# Designing an antibody Fv against a Chloroflexota glutaredoxin family protein

The target is a glutaredoxin family protein from Chloroflexota; the sequence may be one domain of it.

Target sequence: MKPVEIYTKEGCPYTRGLKRKLEHDGLSYVTYDVLEDPTQMQEMLALNGQRREVPTIVWPGKGVKVGFHGT

Starting antibody Fv, heavy then light chain: VH: QVQLVQSGAEVKETGESLNISCKVSGNNSTASWISWVRQMPGNGLEWMGRIVPGVSLTNYRPSFQGHVTISADKSTSTAYLQWRSLKASDTAMYYCAREGKTIAKDGGVSYYFDIWGQGTMVTVSS VL: EIVMTQSPLTLPVTPGAPASISCRSSQSVVSGNGKPVLDWYLQKPGQSPQLLIYLTSNRASGVPDRFSGSGSGTDFTLKISRVEAEDVGVYYCMQSANDNDFGQGTRLEIK

Every structure and every binding change described here was computed by a model judging predicted interfaces; nothing was measured. H: and L: mark the binder's heavy and light chains, and each chain is numbered sequentially. Residues without a prefix belong to the target.

## Tyrosine at H:57, arginine at H:101, threonine at L:98

The first mutant carried tyrosine in place of H:Leu57 (CDR-H2), arginine in place of H:Lys101 (CDR-H3) and threonine in place of L:Asn98 (CDR-L3). It was predicted to bind more tightly than the starting design, and was carried forward. H:Leu57 had packed on Pro3 and Val30; tyrosine also reached Ser28. At H:101, the salt bridge with Glu5 and hydrogen bond to Tyr7 survived, while arginine added packing on Leu47 and Val58. L:Thr98 gained a backbone hydrogen bond to Lys2. The larger side chains probably helped by covering more surface, though the three replacements were not separated.

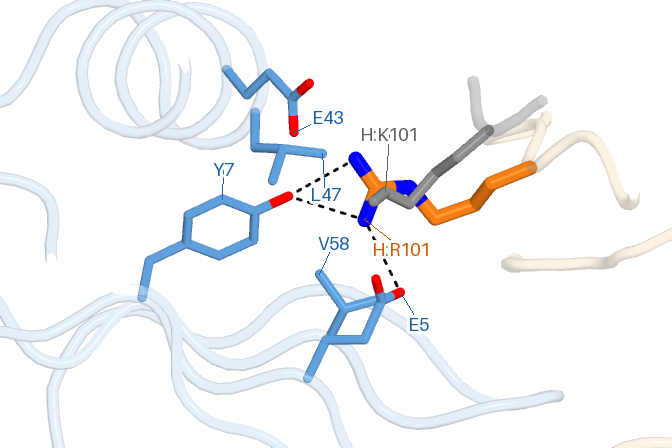
Arginine in place of H:Lys101, with the old side chain in gray, the new one in orange and the target's Glu5, Tyr7, Glu43, Leu47 and Val58 in blue. Each close-up shows one of several predicted models, with close polar atoms joined by dashes; a bond that most other predictions lack is treated as absent in the text.

## Alanine at H:55, lysine at L:99, threonine at L:100

Next came alanine in place of H:Val55 (CDR-H2), with lysine in place of L:Asp99 and threonine in place of L:Asn100 (both CDR-L3). The modelled interaction got weaker, so the best design so far stayed as it was. H:Val55 had packed on Val30 and Tyr32; alanine kept only Val30. L:Asp99 lost its hydrogen bonds with Met1 and Lys2, and L:Asn100 lost its own to Lys2. One likely factor is charge: lysine at L:99 sits poorly near Lys2.

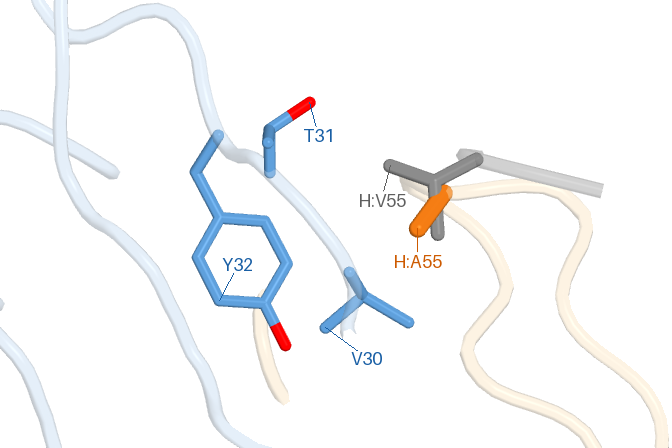
Alanine in place of H:Val55, near the target's Val30, Thr31 and Tyr32.

## Aspartate at H:99, methionine at H:103

Two CDR-H3 replacements followed: aspartate in place of H:Glu99 and methionine in place of H:Ile103. This mutant was predicted to bind far more weakly and was dropped. H:Glu99 had formed a salt bridge with Lys2, and H:Ile103 had packed on Leu47. The model could not place the mutant reliably, so its new contacts cannot be read. Aspartate keeps the charge but is shorter, which may have cost the bridge to Lys2.

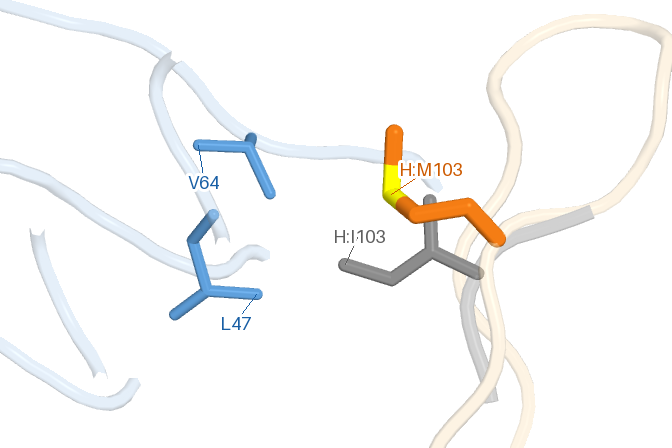
Methionine in place of H:Ile103, near the target's Leu47 and Val64.

## Tyrosine at H:33, tryptophan at H:99, glutamine at L:98

This mutant had tyrosine in place of H:Trp33 (CDR-H1), tryptophan in place of H:Glu99 and glutamine in place of L:Thr98. Predicted binding fell sharply, and the best design so far was kept. H:Trp33 had packed on Lys2, Pro3 and Glu5 and hydrogen-bonded to Tyr32, while L:Thr98 had offered its backbone to Lys2. Again no trustworthy placement emerged. Tryptophan at H:99 has no negative charge to pair with Lys2, a plausible part of the loss.

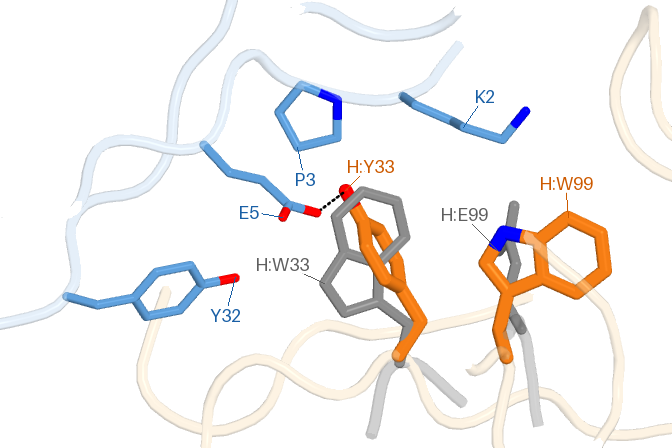
Tyrosine in place of H:Trp33 and tryptophan in place of H:Glu99, near the target's Lys2, Pro3, Glu5 and Tyr32.

## Glutamine at H:57, proline at H:99, proline at H:109

Here glutamine stood in place of H:Tyr57, and proline in place of both H:Glu99 and H:Val109 (CDR-H3). The modelled interaction became far weaker, and the mutant was set aside. H:Val109 had packed on Val58 and Gly63 and shared a backbone hydrogen bond with Gly61. The model gave no dependable placement to compare. Proline lacks a backbone N–H and stiffens a loop, so two in CDR-H3 could well have disturbed it.

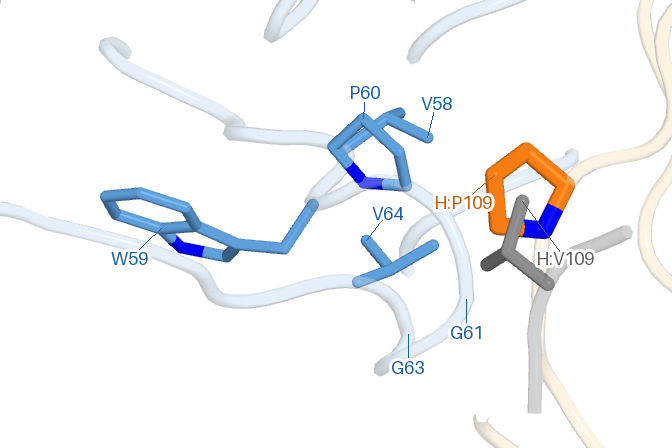
Proline in place of H:Val109, near the target's Val58, Trp59, Pro60, Gly61, Gly63 and Val64.

## Leucine at H:57, alanine at H:103, valine at H:107

The next mutant combined leucine in place of H:Tyr57, alanine in place of H:Ile103 and valine in place of H:Gly107 (CDR-H3). It was predicted to bind more weakly, leaving the best design so far unchanged. Leucine still packed on Pro3 and Ser28 but lost Val30. H:Ala103 made only marginal contact with Leu47, where isoleucine had packed firmly, and H:Val107 touched nothing steadily. Smaller side chains at H:57 and H:103 probably left less buried surface.

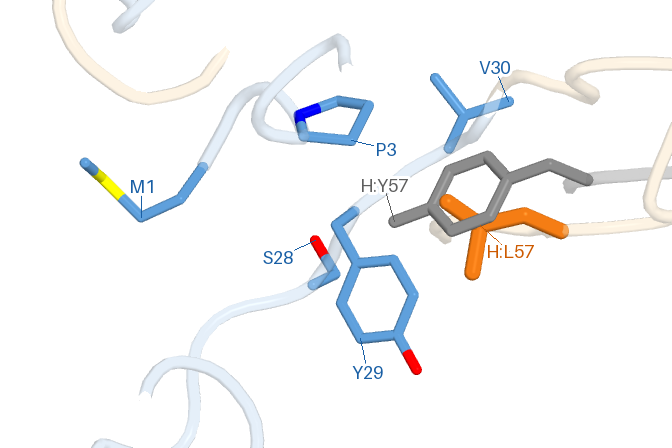
Leucine in place of H:Tyr57, near the target's Met1, Pro3, Ser28, Tyr29 and Val30.

## Histidine at H:57, arginine at H:107, tyrosine at L:31

Three replacements came together: histidine in place of H:Tyr57, arginine in place of H:Gly107 and tyrosine in place of L:Ser31 (CDR-L1). Predicted binding was essentially unchanged, and the mutant was not carried forward. Histidine kept Pro3 and Val30 but lost Ser28. H:Arg107 found no steady partner. L:Tyr31 packed on Pro60 and Gly61, giving up the serine's hydrogen bond to the Gly61 backbone. Gains and losses may have cancelled out.

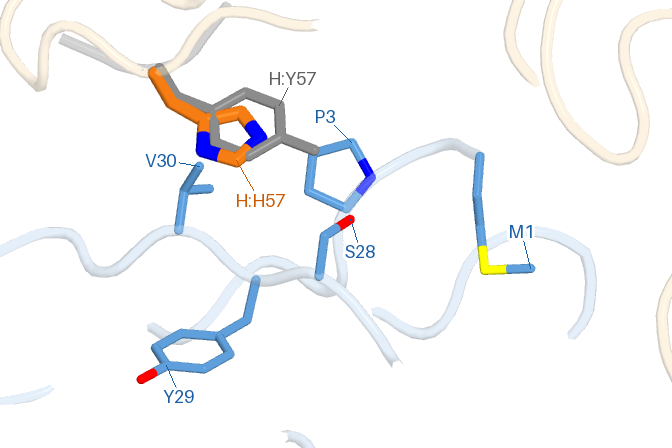
Histidine in place of H:Tyr57, near the target's Met1, Pro3, Ser28, Tyr29 and Val30.

## Alanine at H:54, phenylalanine at H:57

Two CDR-H2 neighbors changed: alanine in place of H:Gly54 and phenylalanine in place of H:Tyr57. The mutant was predicted to bind more tightly and became the best design so far. H:Gly54 had made no steady contact, whereas alanine packed on Tyr32. Phenylalanine kept its predecessor's packing on Pro3, Ser28 and Val30. The added methyl group at H:54 may have helped, but the pair was not tested apart.

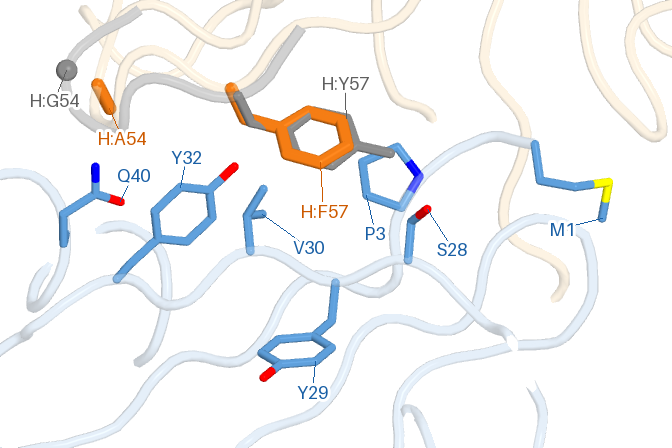
Phenylalanine in place of H:Tyr57 and alanine in place of H:Gly54, near the target's Met1, Pro3, Ser28, Tyr29, Val30, Tyr32 and Gln40.

## Serine at H:28, threonine at H:108, tyrosine at L:31

This mutant placed serine at H:Asn28 (CDR-H1), threonine at H:Gly108 (CDR-H3) and tyrosine at L:Ser31. The modelled interaction got stronger, and all three replacements were kept. Position H:28 had no steady contact before or after. H:Thr108 packed on Gly61, while L:Tyr31 packed on Pro60, Gly61 and Lys62, a wider footprint than serine's on Gly61 alone. Greater coverage of this loop is a reasonable explanation, shared between H:108 and L:31.

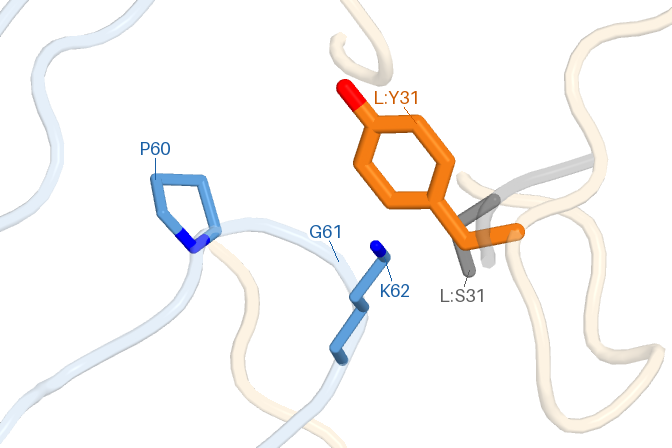
Tyrosine in place of L:Ser31, near the target's Pro60, Gly61 and Lys62.

## Arginine at H:57, lysine at H:101, glutamine at L:96, tryptophan at L:98

Four replacements followed: arginine for H:Phe57, lysine for H:Arg101, glutamine for L:Ser96 (CDR-L3) and tryptophan for L:Thr98. Predicted binding dropped sharply, so none was retained. H:Arg57 lost Pro3, though it hydrogen-bonded to the Tyr29 backbone. H:Lys101 bridged Glu5 and Glu43 but lost Val58. L:Gln96 gained hydrogen bonds to Lys2; L:Trp98 packed on Met1 but lost its backbone pairing with Lys2. New polar contacts apparently did not repay the lost packing.

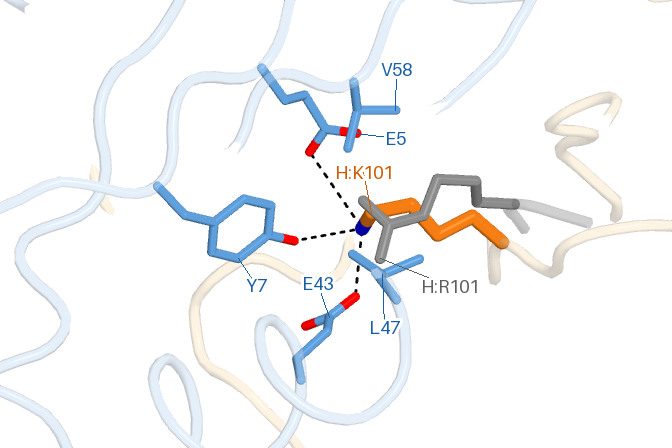
Lysine in place of H:Arg101, near the target's Glu5, Tyr7, Glu43, Leu47 and Val58.

## Isoleucine at H:29, glycine at H:33, methionine at H:57, phenylalanine at H:101

Now isoleucine replaced H:Ser29 (CDR-H1), glycine replaced H:Trp33, methionine replaced H:Phe57 and phenylalanine replaced H:Arg101. The mutant was predicted to bind far more weakly and was rejected. The model moved the binder to a different pose: H:Met57 packed on Asp25, and H:Phe101 on Lys21, Phe68 and Gly70. Gone were H:Ser29's hydrogen bond to Glu43, H:Trp33's contacts and H:Arg101's salt bridge with Glu5. Losing that charge pair and the large tryptophan together probably loosened the original pose.

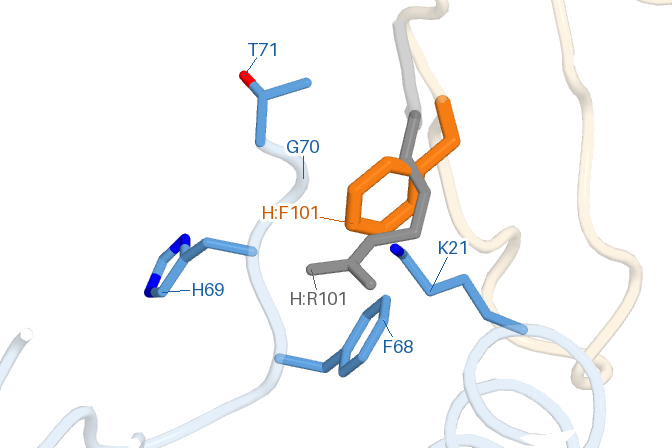
Phenylalanine in place of H:Arg101, with the old binder laid onto the new pose, near the target's Lys21, Phe68, His69, Gly70 and Thr71.

## Glutamine at H:59, tyrosine at H:109, arginine at H:111, isoleucine at L:99

This mutant had glutamine in place of H:Asn59 (CDR-H2), tyrosine in place of H:Val109, arginine in place of H:Tyr111 (CDR-H3) and isoleucine in place of L:Asp99. It was predicted to bind more weakly and was not kept. H:Gln59 gained a hydrogen bond to the Met1 backbone, and H:Tyr109 packed more widely. H:Arg111 formed a salt bridge with Glu5 but lost tyrosine's packing on Lys2, Glu5 and Pro60. L:Ile99, being nonpolar, could not replace aspartate's hydrogen bond to Met1, a likely contributor.

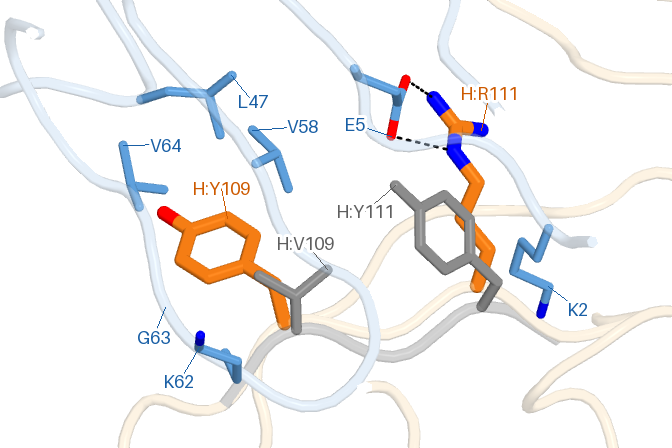
Tyrosine in place of H:Val109 and arginine in place of H:Tyr111, near the target's Lys2, Glu5, Leu47, Val58, Lys62, Gly63 and Val64.

## Serine at H:107, aspartate at L:96

Serine in place of H:Gly107 was paired with aspartate in place of L:Ser96. The modelled interaction weakened, and the best design so far stood. H:107 stayed at the fringe of Lys62, Gly63 and Val64, as before. L:Asp96 packed on Lys2, which serine had only grazed. These contacts do not explain the loss.

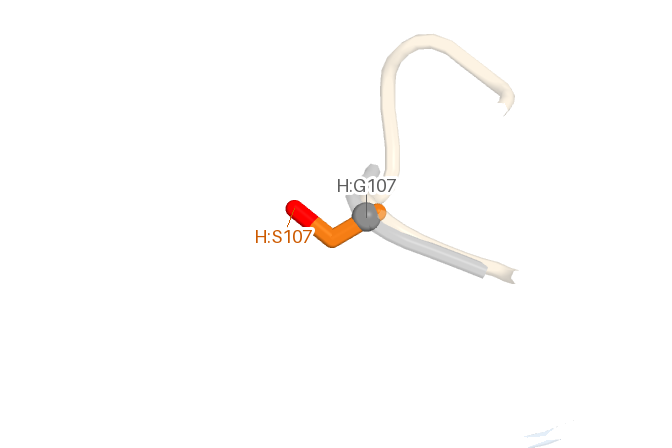
Serine in place of H:Gly107, with no target residue close enough to be drawn.

## Histidine at H:29, lysine at H:111

Histidine in place of H:Ser29 was joined by lysine in place of H:Tyr111. This mutant was predicted to bind far more weakly and went no further. H:His29 lost serine's hydrogen bond to Glu43. H:Lys111 formed a salt bridge with Glu5 but lost tyrosine's packing on Lys2, Glu5 and Pro60. A charge alone seems a poor substitute for the aromatic ring.

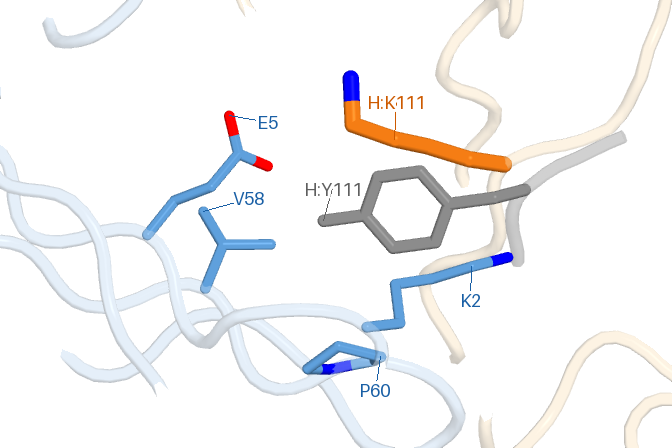
Lysine in place of H:Tyr111, near the target's Lys2, Glu5, Val58 and Pro60.

## Serine at H:99, serine at H:107

Serine took the place of both H:Glu99 and H:Gly107. Predicted binding fell by a large margin, and neither replacement was adopted. H:Ser99 had no steady contact where glutamate had bridged Lys2, while H:107 kept its marginal contacts. H:Arg101 gained a salt bridge with Glu43, evidently not enough. The missing negative charge at H:99 is the likeliest cause.

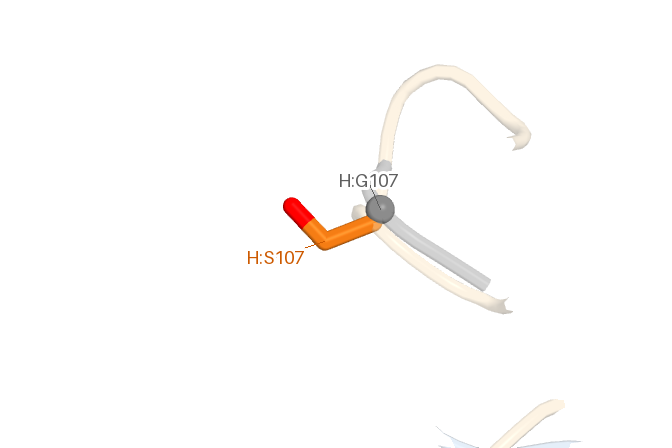
Serine in place of H:Gly107, with no target residue close enough to be drawn.

## Histidine at H:33, methionine at H:101

Histidine in place of H:Trp33 was combined with methionine in place of H:Arg101. The modelled interaction became much weaker, so the mutant was discarded. H:His33 packed only on Pro3, losing tryptophan's contacts with Lys2, Glu5 and Tyr32. H:Met101 kept Leu47 and Val58 but lost the Glu5 salt bridge and Tyr7 hydrogen bond. Uncharged methionine cannot pair with Glu5, which probably mattered.

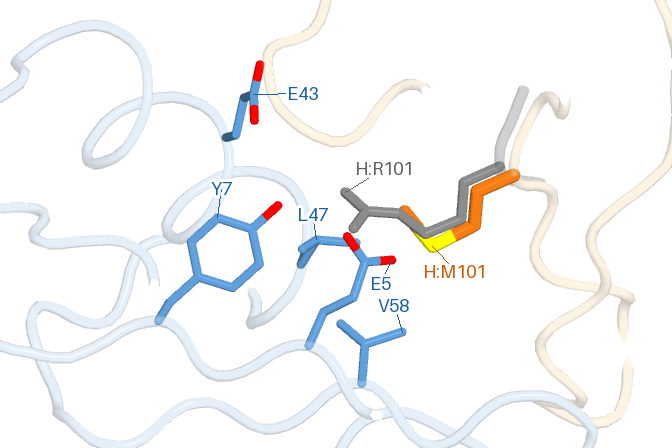
Methionine in place of H:Arg101, near the target's Glu5, Tyr7, Glu43, Leu47 and Val58.

## Tyrosine at H:57, leucine at H:113, serine at L:37, leucine at L:97

Four replacements arrived together: tyrosine for H:Phe57, leucine for H:Phe113 (CDR-H3), serine for L:Val37 (CDR-L1) and leucine for L:Ala97 (CDR-L3). The mutant was predicted to bind more tightly and became the best design so far. H:Tyr57 kept Pro3 and Val30 and added a hydrogen bond to Ser28, which phenylalanine, lacking a hydroxyl, could not make. The other three sites had little or no target contact, so their share is unclear.

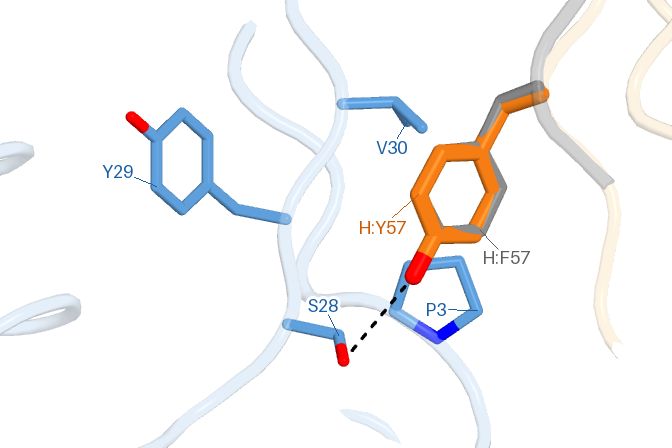
Tyrosine in place of H:Phe57, near the target's Pro3, Ser28, Tyr29 and Val30.

## Histidine at H:33, glutamine at H:109, methionine at L:98

This mutant had histidine in place of H:Trp33, glutamine in place of H:Val109 and methionine in place of L:Thr98. It was predicted to bind far more weakly, and the best design so far remained. H:His33 hydrogen-bonded to Glu5 but lost the packing on Lys2, Pro3 and Glu5. H:Gln109 packed on Val64, losing Val58 and Gly63. L:Met98 kept its backbone pairing with Lys2 but not its packing on Met1. Polar side chains probably suited the packing sites at H:33 and H:109 poorly.

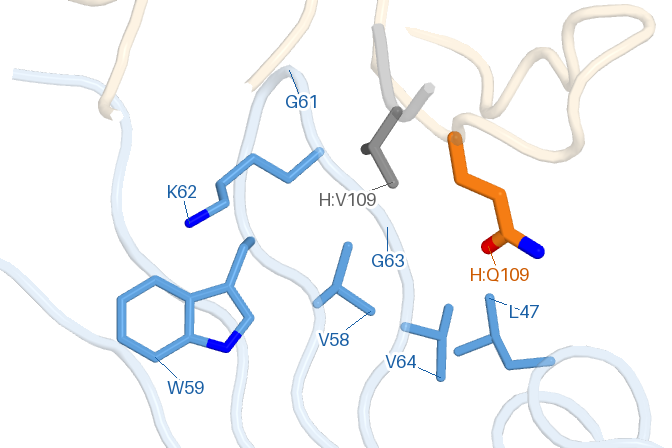
Glutamine in place of H:Val109, near the target's Leu47, Val58, Trp59, Gly61, Lys62, Gly63 and Val64.

## The overall best design

The best design overall was the mutant with tyrosine restored at H:57 and leucine at H:113. It was predicted to bind far more tightly than the starting design, with a confidently modelled interface.

Final antibody Fv, heavy then light chain: VH: QVQLVQSGAEVKETGESLNISCKVSGNSSTASWISWVRQMPGNGLEWMGRIVPAVSYTNYRPSFQGHVTISADKSTSTAYLQWRSLKASDTAMYYCAREGRTIAKDGTVSYYLDIWGQGTMVTVSS VL: EIVMTQSPLTLPVTPGAPASISCRSSQSVVYGNGKPSLDWYLQKPGQSPQLLIYLTSNRASGVPDRFSGSGSGTDFTLKISRVEAEDVGVYYCMQSLTDNDFGQGTRLEIK

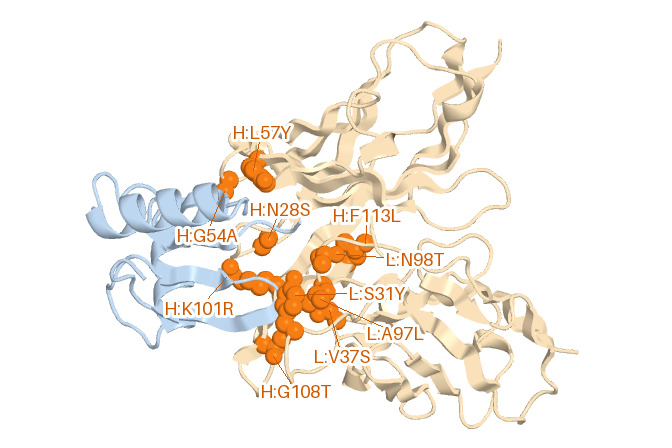
The whole final complex, with the target in pale blue, the binder in pale orange and the side chains that differ from the start as orange spheres.

## What this target wants from a binder

The predictions favor keeping tryptophan at H:33, against Lys2, Pro3 and Glu5. Tyrosine, glycine and histidine there all came with large losses, though always alongside other replacements.

Charge should match the target. Glutamate at H:99 faces Lys2, and every mutant that replaced it, even with aspartate, fared far worse. Arginine at H:101 combines a salt bridge to Glu5 with packing on Leu47 and Val58; mutants with lysine, phenylalanine or methionine there lost badly, again in combinations.

At H:57, the predictions favor an aromatic side chain against Pro3 and Val30. Tyrosine and phenylalanine both appeared in improved mutants, histidine in a neutral one, and leucine, glutamine, arginine and methionine only in weaker ones. Tyrosine at H:111 also looks worth keeping, since arginine and lysine kept a charge pair with Glu5 but lost packing.

Valine at H:55 and H:109 and isoleucine at H:103 supply compact nonpolar contacts; avoid proline or glutamine at H:109, and be wary of trimming H:55 or H:103 to alanine. On the light chain, tyrosine at L:31 can cover Gly61 and Lys62, threonine at L:98 pairs through its backbone with Lys2, and aspartate at L:99 suits Met1 better than lysine or isoleucine did. These light-chain lessons are the least certain, because no replacement there was tested alone.